# Designing a minibinder against a very short patch repair endonuclease

How do you cover an exposed hydrophobic patch without stranding the polar groups around it? That is the problem at this site on the very short patch repair endonuclease from an unclassified Mesorhizobium. Greasy helical side chains sit beside hydroxyls and basic residues, and our 70-residue binder has to accommodate all three.

Target: MMTSRSEAMDAGVSARMRKQRVADTQAETLVRTALFAVGIRYRKHWPVPGRRRRTIDIAMPGRKLAIFIDGCFWHGCEVHKTVPRSNEAWWRAKLDENRRRDHETTELLVGQGWKVLRFWEHDRSSEVVAAVIRSISEMDAYNG

Starting binder: MSLADEFKSIFDSPEEAKKVAATAFDNVMEDIKDGNYDKEVSLNLIKILLALNGGDEEKADELFEKLKKQ

Every structure and every change in binding here comes from computation, not measurement. Mutations always refer to the binder, and each round builds on the baseline, the best design up to that point.

## Round 1: F7R+D38W+E40H+V41F

Binder F7 rests on target A37, and V41 on target R32, T33 and F36. The binder's D38 forms salt bridges with target R32 and K44, and its E40 with R32.

This variant gives a large loss in predicted affinity. The model cannot place it reliably. Removing two acids, charging a hydrophobic contact and enlarging V41 are all plausible causes, but they arrive together.

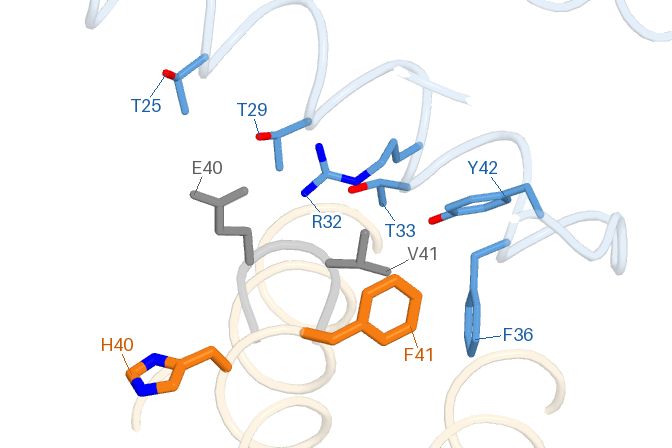
V41F and E40H overlaid on the earlier pose near target R32, T33 and F36, with old side chains gray, new ones orange and target residues blue. Each close-up shows one of several predicted models, with close polar atoms joined by dashes; the description keeps to bonds found in a majority of the models.

## Round 2: V20D

V20, on the binder's second helix, touches target A37.

Next to the baseline, V20D is predicted to bind far worse. No dependable docking emerges. A carboxylate against an alanine methyl would give up water without gaining a partner, so this position probably needs to stay nonpolar.

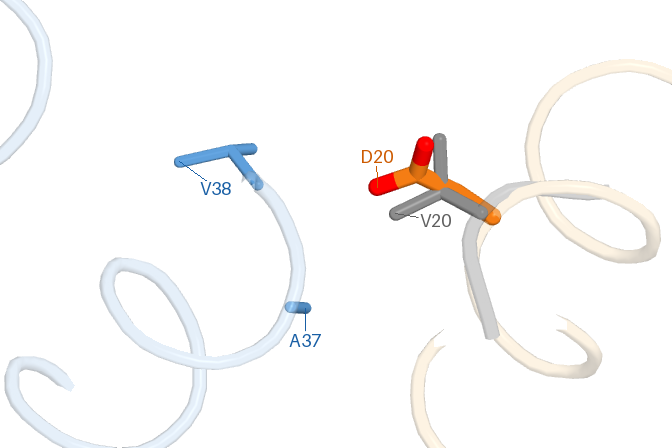
V20D overlaid on the earlier pose, beside target A37 and V38.

## Round 3: N27R

Further along that helix, N27 lies against target F36.

In the model, N27R makes the binder superior to the baseline, and it is carried forward. Arginine keeps the contact and adds a hydrogen bond to the backbone of target F36. Its reach likely helps, since carbonyls near the end of a helix often have room for another donor.

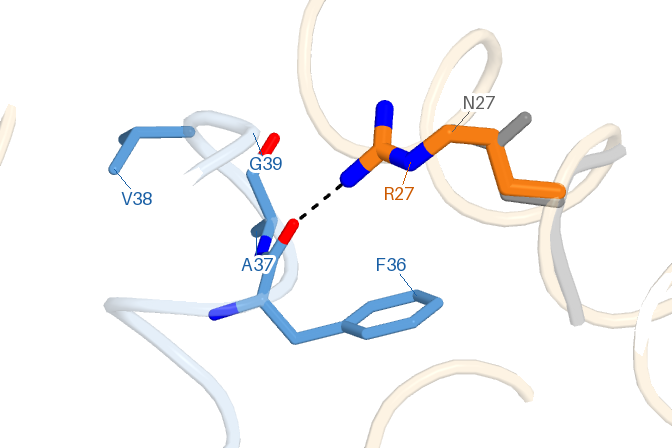
N27R beside target F36, A37, V38 and G39.

## Round 4: S9D+R27P+E40Y+L45R

Binder S9 grazes target S126, and R27 holds target F36. On the third helix, E40 meets target T29 and R32, while L45 covers target T33 and F36.

Incorporating these four is expected to reduce affinity sharply. The binding mode becomes uncertain. Proline inside a helix and arginine in a hydrophobic contact are the obvious suspects, though neither is tested alone.

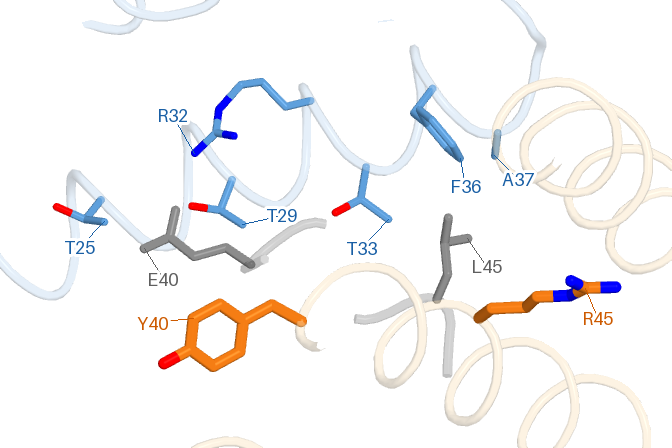
E40Y and L45R overlaid on the earlier pose, near target T29, R32, T33 and F36.

## Round 5: E6G+V41S

Binder E6 leans on target L30, and V41 sits against target R32, T33 and F36.

The pair leaves the modelled hold looser than the baseline's. G6 hardly reaches target L30, and S41 keeps only F36. Binder I10 picks up target L30, but A24 and R27 lose their packing against target F36, and D38 its bridge to target R32. Trimming both side chains probably leaves the interface underfilled.

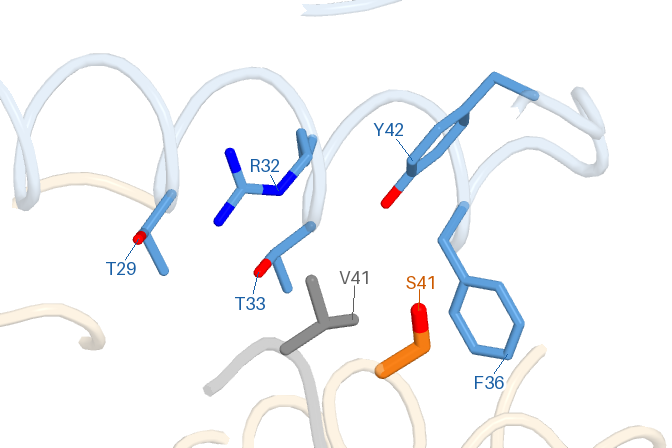
V41S near target R32, T33 and F36.

## Round 6: E40D

Binder E40 touches target T29 and pairs with target R32.

The prediction for this variant is parity, so the baseline stays. Aspartate, one methylene shorter, only brushes those two residues. The salt bridge apparently contributes little, perhaps because binder D38 also pairs with that arginine.

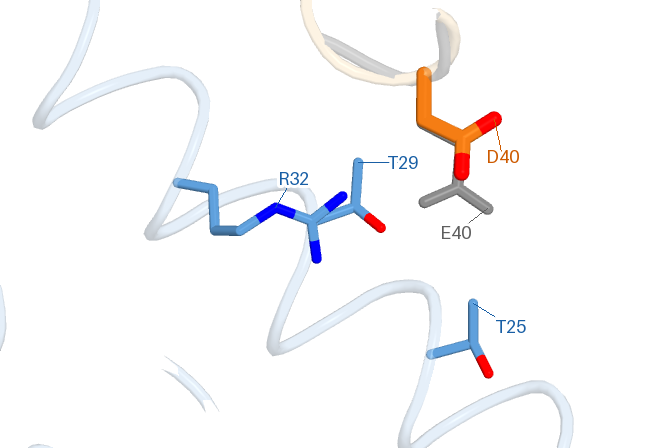
E40D near target T25, T29 and R32.

## Round 7: R27Q+L45V

Binder R27 hydrogen-bonds to the backbone of target F36, and L45 contacts target T33 and F36.

Compared with the baseline, this variant should bind far worse, according to the model. It has no trustworthy placement. Both side chains get shorter, which may weaken the grip on target F36 from two sides.

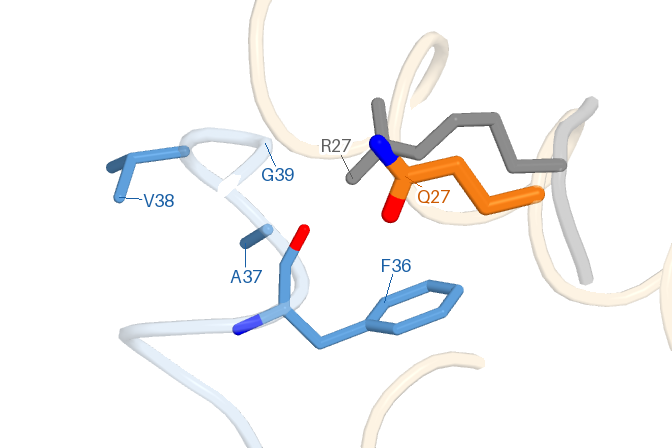
R27Q overlaid on the earlier pose, beside target F36, A37 and G39.

## Round 8: S9D+M29K+L45M+K66E

Binder S9 just skims target S126, and L45 lies over target T33 and F36. Binder M29 and K66 make no consistent target contact.

This set yields a binder predicted to be superior, and all four mutations join the baseline. D9 forms a salt bridge with target R124, and flexible M45 extends the packing to target A37. Either could explain the gain, while K29 and E66 still make no steady contact. S9D also appeared in round 4, a reminder that a poor combination does not condemn every member.

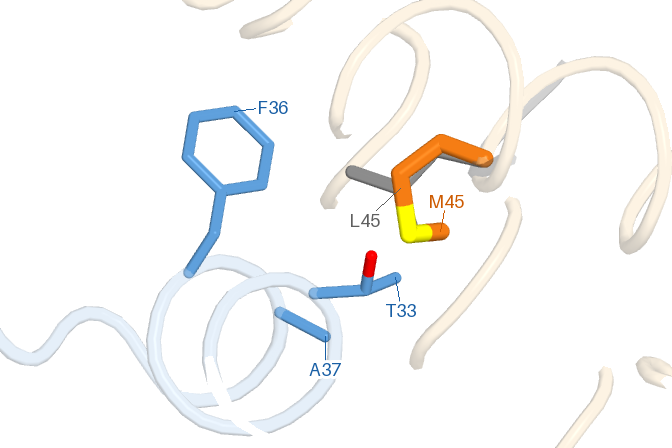
L45M against target T33, F36 and A37.

## Round 9: L3T+D9L+R27Y+V28I

Binder L3 touches target L30, and D9 pairs with target R124. R27 and V28 both meet target F36, the arginine also bonding to its backbone.

Incorporating these is predicted to cut affinity heavily. T3 nearly loses target L30, L9 cannot make the salt bridge, and Y27 lacks the backbone bond. Y27 and I28 still touch target F36, but M45 no longer does. Those losses presumably outweigh a new hydrogen bond from binder D38 to target Y42.

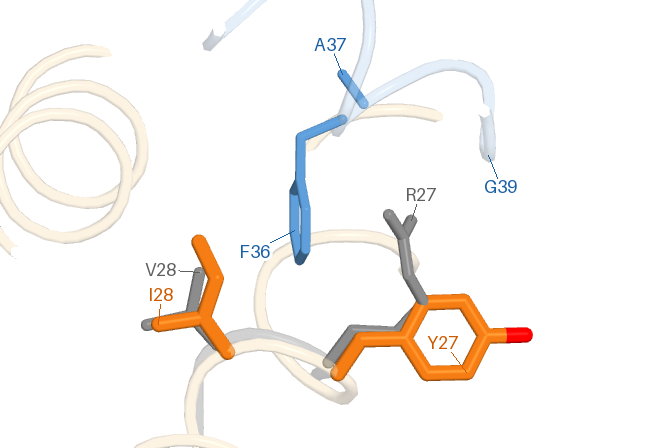
R27Y and V28I near target F36, A37 and G39.

## Round 10: E6Q+D31A+I32V+E66K

Binder E6 rests on target L30, and D31 grazes target F36. Binder I32 and E66 have no lasting contact.

These leave the computed hold about as it was, and none is kept. Q6 still lies on target L30, while the other three make no steady contact. Position 6 seems to offer packing rather than charge, and undoing K66E shows no evident cost in this combination.

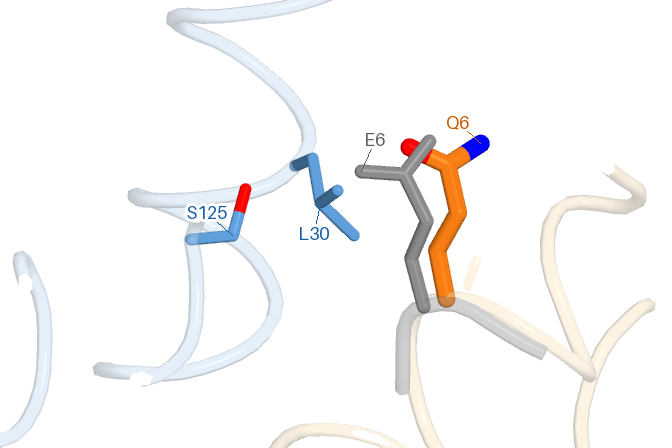
E6Q near target L30 and S125.

## Round 11: R27I+D38N

Binder R27 bonds to the backbone of target F36, and D38, in a loop, bridges target R32 and K44.

The modelled result is a steep affinity loss. No convincing complex forms. Isoleucine has no side-chain donor and asparagine no charge, so two polar anchors probably weaken at once, in unknown proportions.

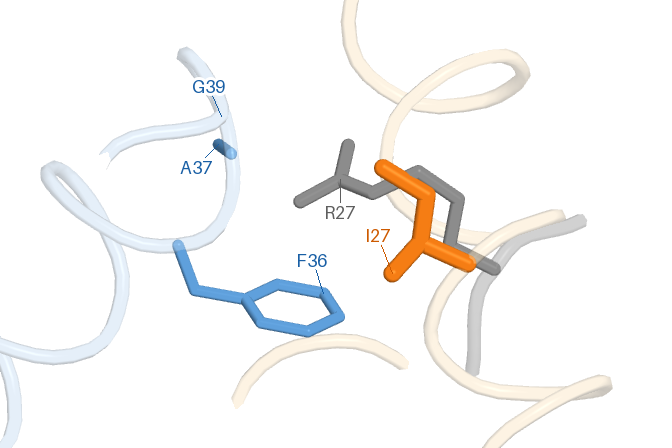
R27I overlaid on the earlier pose, near target F36, A37 and G39.

## Round 12: I10M+A24L

Binder I10 sits against target S126 and V129, and A24 against target F36 and A37.

Beside the baseline, this variant is expected to bind far worse. L24 keeps its partners, but M10 moves to target A37. Binder E6, D9 and F11 lose target L30, R124 and V38 respectively, and R27 ends up near the like charge of target R41. Extra bulk at a close contact may be displacing the first helix, although I10M could also be responsible.

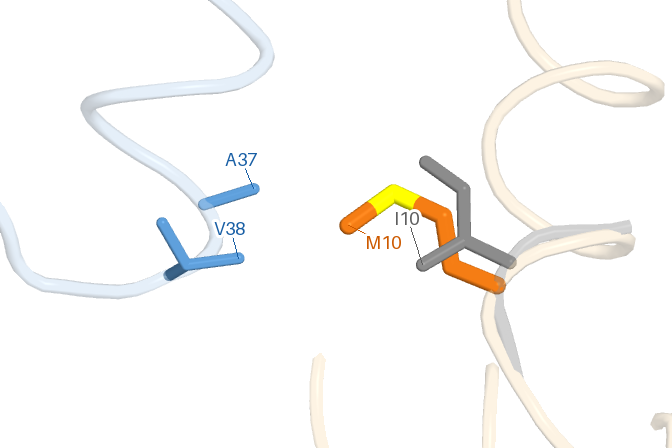
I10M near target A37 and V38, with the old binder overlaid on the new pose.

## Round 13: D31A

Binder D31 makes only glancing contact with target F36.

D31A presumably puts predicted binding on par with the baseline, which is retained. Alanine has no steady contact, and binder R27 gains a hydrogen bond to the backbone of target A37 without a clear benefit. The aspartate looks dispensable.

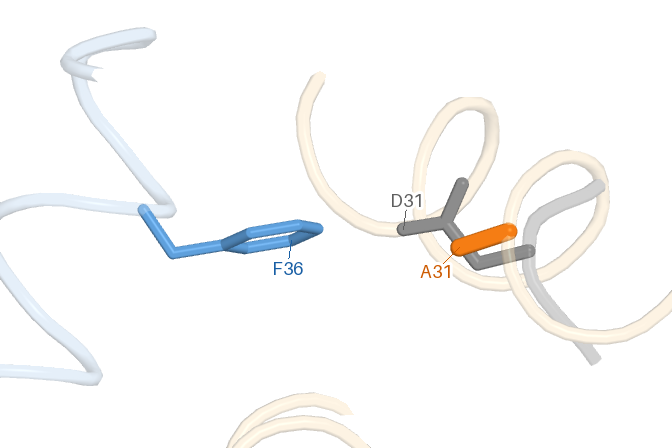
D31A near target F36.

## Round 14: E16N+V28M

Binder E16 has no regular target partner, while V28 touches target F36.

Incorporating the two is predicted to boost affinity, and both enter the baseline. N16 makes no steady contact. M28 lies against target F36, whose packing with R27 is lost. Binder I10 gains target L30 and S125, and F11 gains target A37. Methionine may let the helices settle more snugly, but an indirect effect of E16N remains possible.

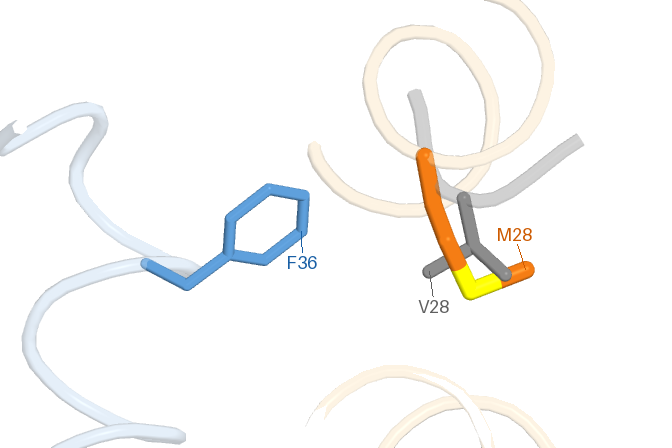
V28M against target F36.

## Round 15: N36P+E40Q+N44H+M45A

Binder N36 is a loop residue without a steady partner. E40 bonds to target T29 and R32, N44 hydrogen-bonds to target T33, and M45 covers target T33 and F36.

The set leaves the predicted hold much looser. The model finds no reliable arrangement. Given round 6, disturbing N44 and truncating M45 seem likelier causes than E40Q, and proline might also distort the loop.

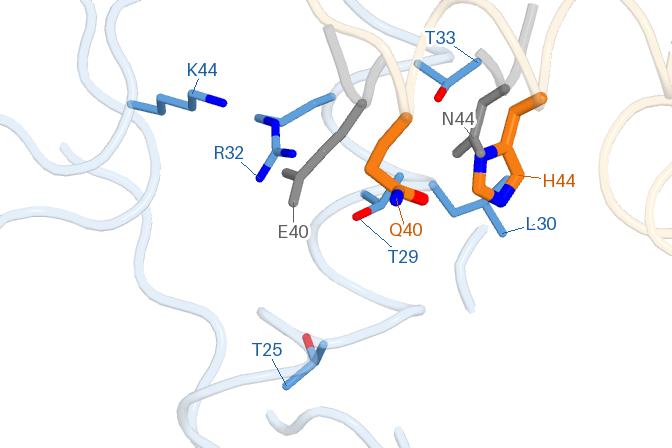
E40Q and N44H overlaid on the earlier pose, near target T29, R32 and T33.

## Round 16: A24Y+M45I

Binder A24 contacts target F36 and A37, and M45 contacts target T33 and F36.

This variant shows a loss in computed affinity. I45 reaches target T33, F36 and A37, but Y24 keeps only F36. Binder F7 shifts from target A37 to L30, T33 and A34, while E6 loses target L30 and D9 its salt bridge. As in round 12, a larger residue 24 accompanies a rearranged first helix, suggesting crowding without proving it.

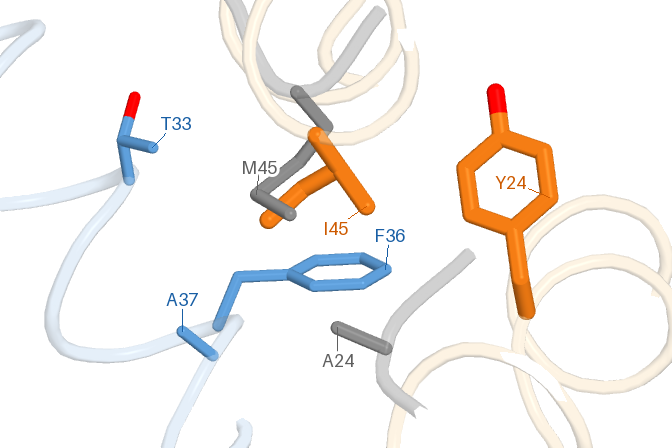
M45I and A24Y near target T33, F36 and A37.

## Round 17: E6K+E40D

Binder E6 lies on target L30, and E40 bonds to target T29 and R32.

Next to the baseline, the variant is predicted to bind about equally well, and it is not adopted. K6 keeps its contact despite the reversed charge, and D40 again only skims its neighbours. Both positions appear forgiving of these swaps.

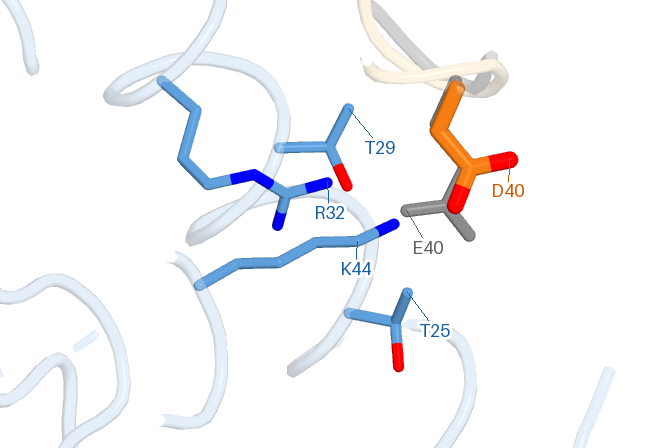
E40D near target T29, R32 and K44.

## What this target wants

The best design comes from round 14. It carries S9D+E16N+N27R+V28M+M29K+L45M+K66E and is predicted to bind far better than the start, with a confidently modelled interface.

Final binder: MSLADEFKDIFDSPENAKKVAATAFDRMKEDIKDGNYDKEVSLNMIKILLALNGGDEEKADELFEELKKQ

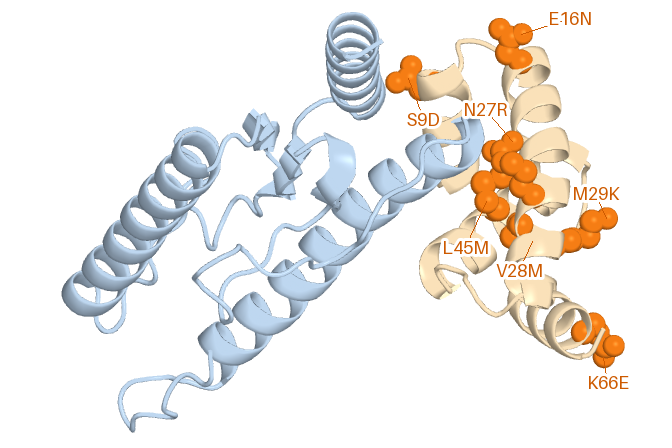
The final complex, with the target pale blue, the binder pale orange and side chains that differ from the start as orange spheres.

The predictions favor a closely fitted nonpolar core. Binder F7, F11, V20, A24, M28, V41 and M45 cover the target helix from T33 to V38, and I10 spans target L30, A34, S125, S126 and V129. Small alanine appears to suit position 24, and flexible methionine positions 28 and 45, though those were never changed alone.

Around the core, the model favors arginine at binder position 27, donating to the backbone of target F36 and A37. The best design also has acids at 9 and 38, facing target R124 and the R32/K44 pair, and asparagine at 44 for target T33. Binder positions 6, 31 and 40 tolerate some variation.

The clearest thing to avoid is an acid at binder position 20. Combined mutations also argue against enlarging 24, shrinking 41 or 45, putting charge or helical proline into the interface core, and stripping away several polar anchors together.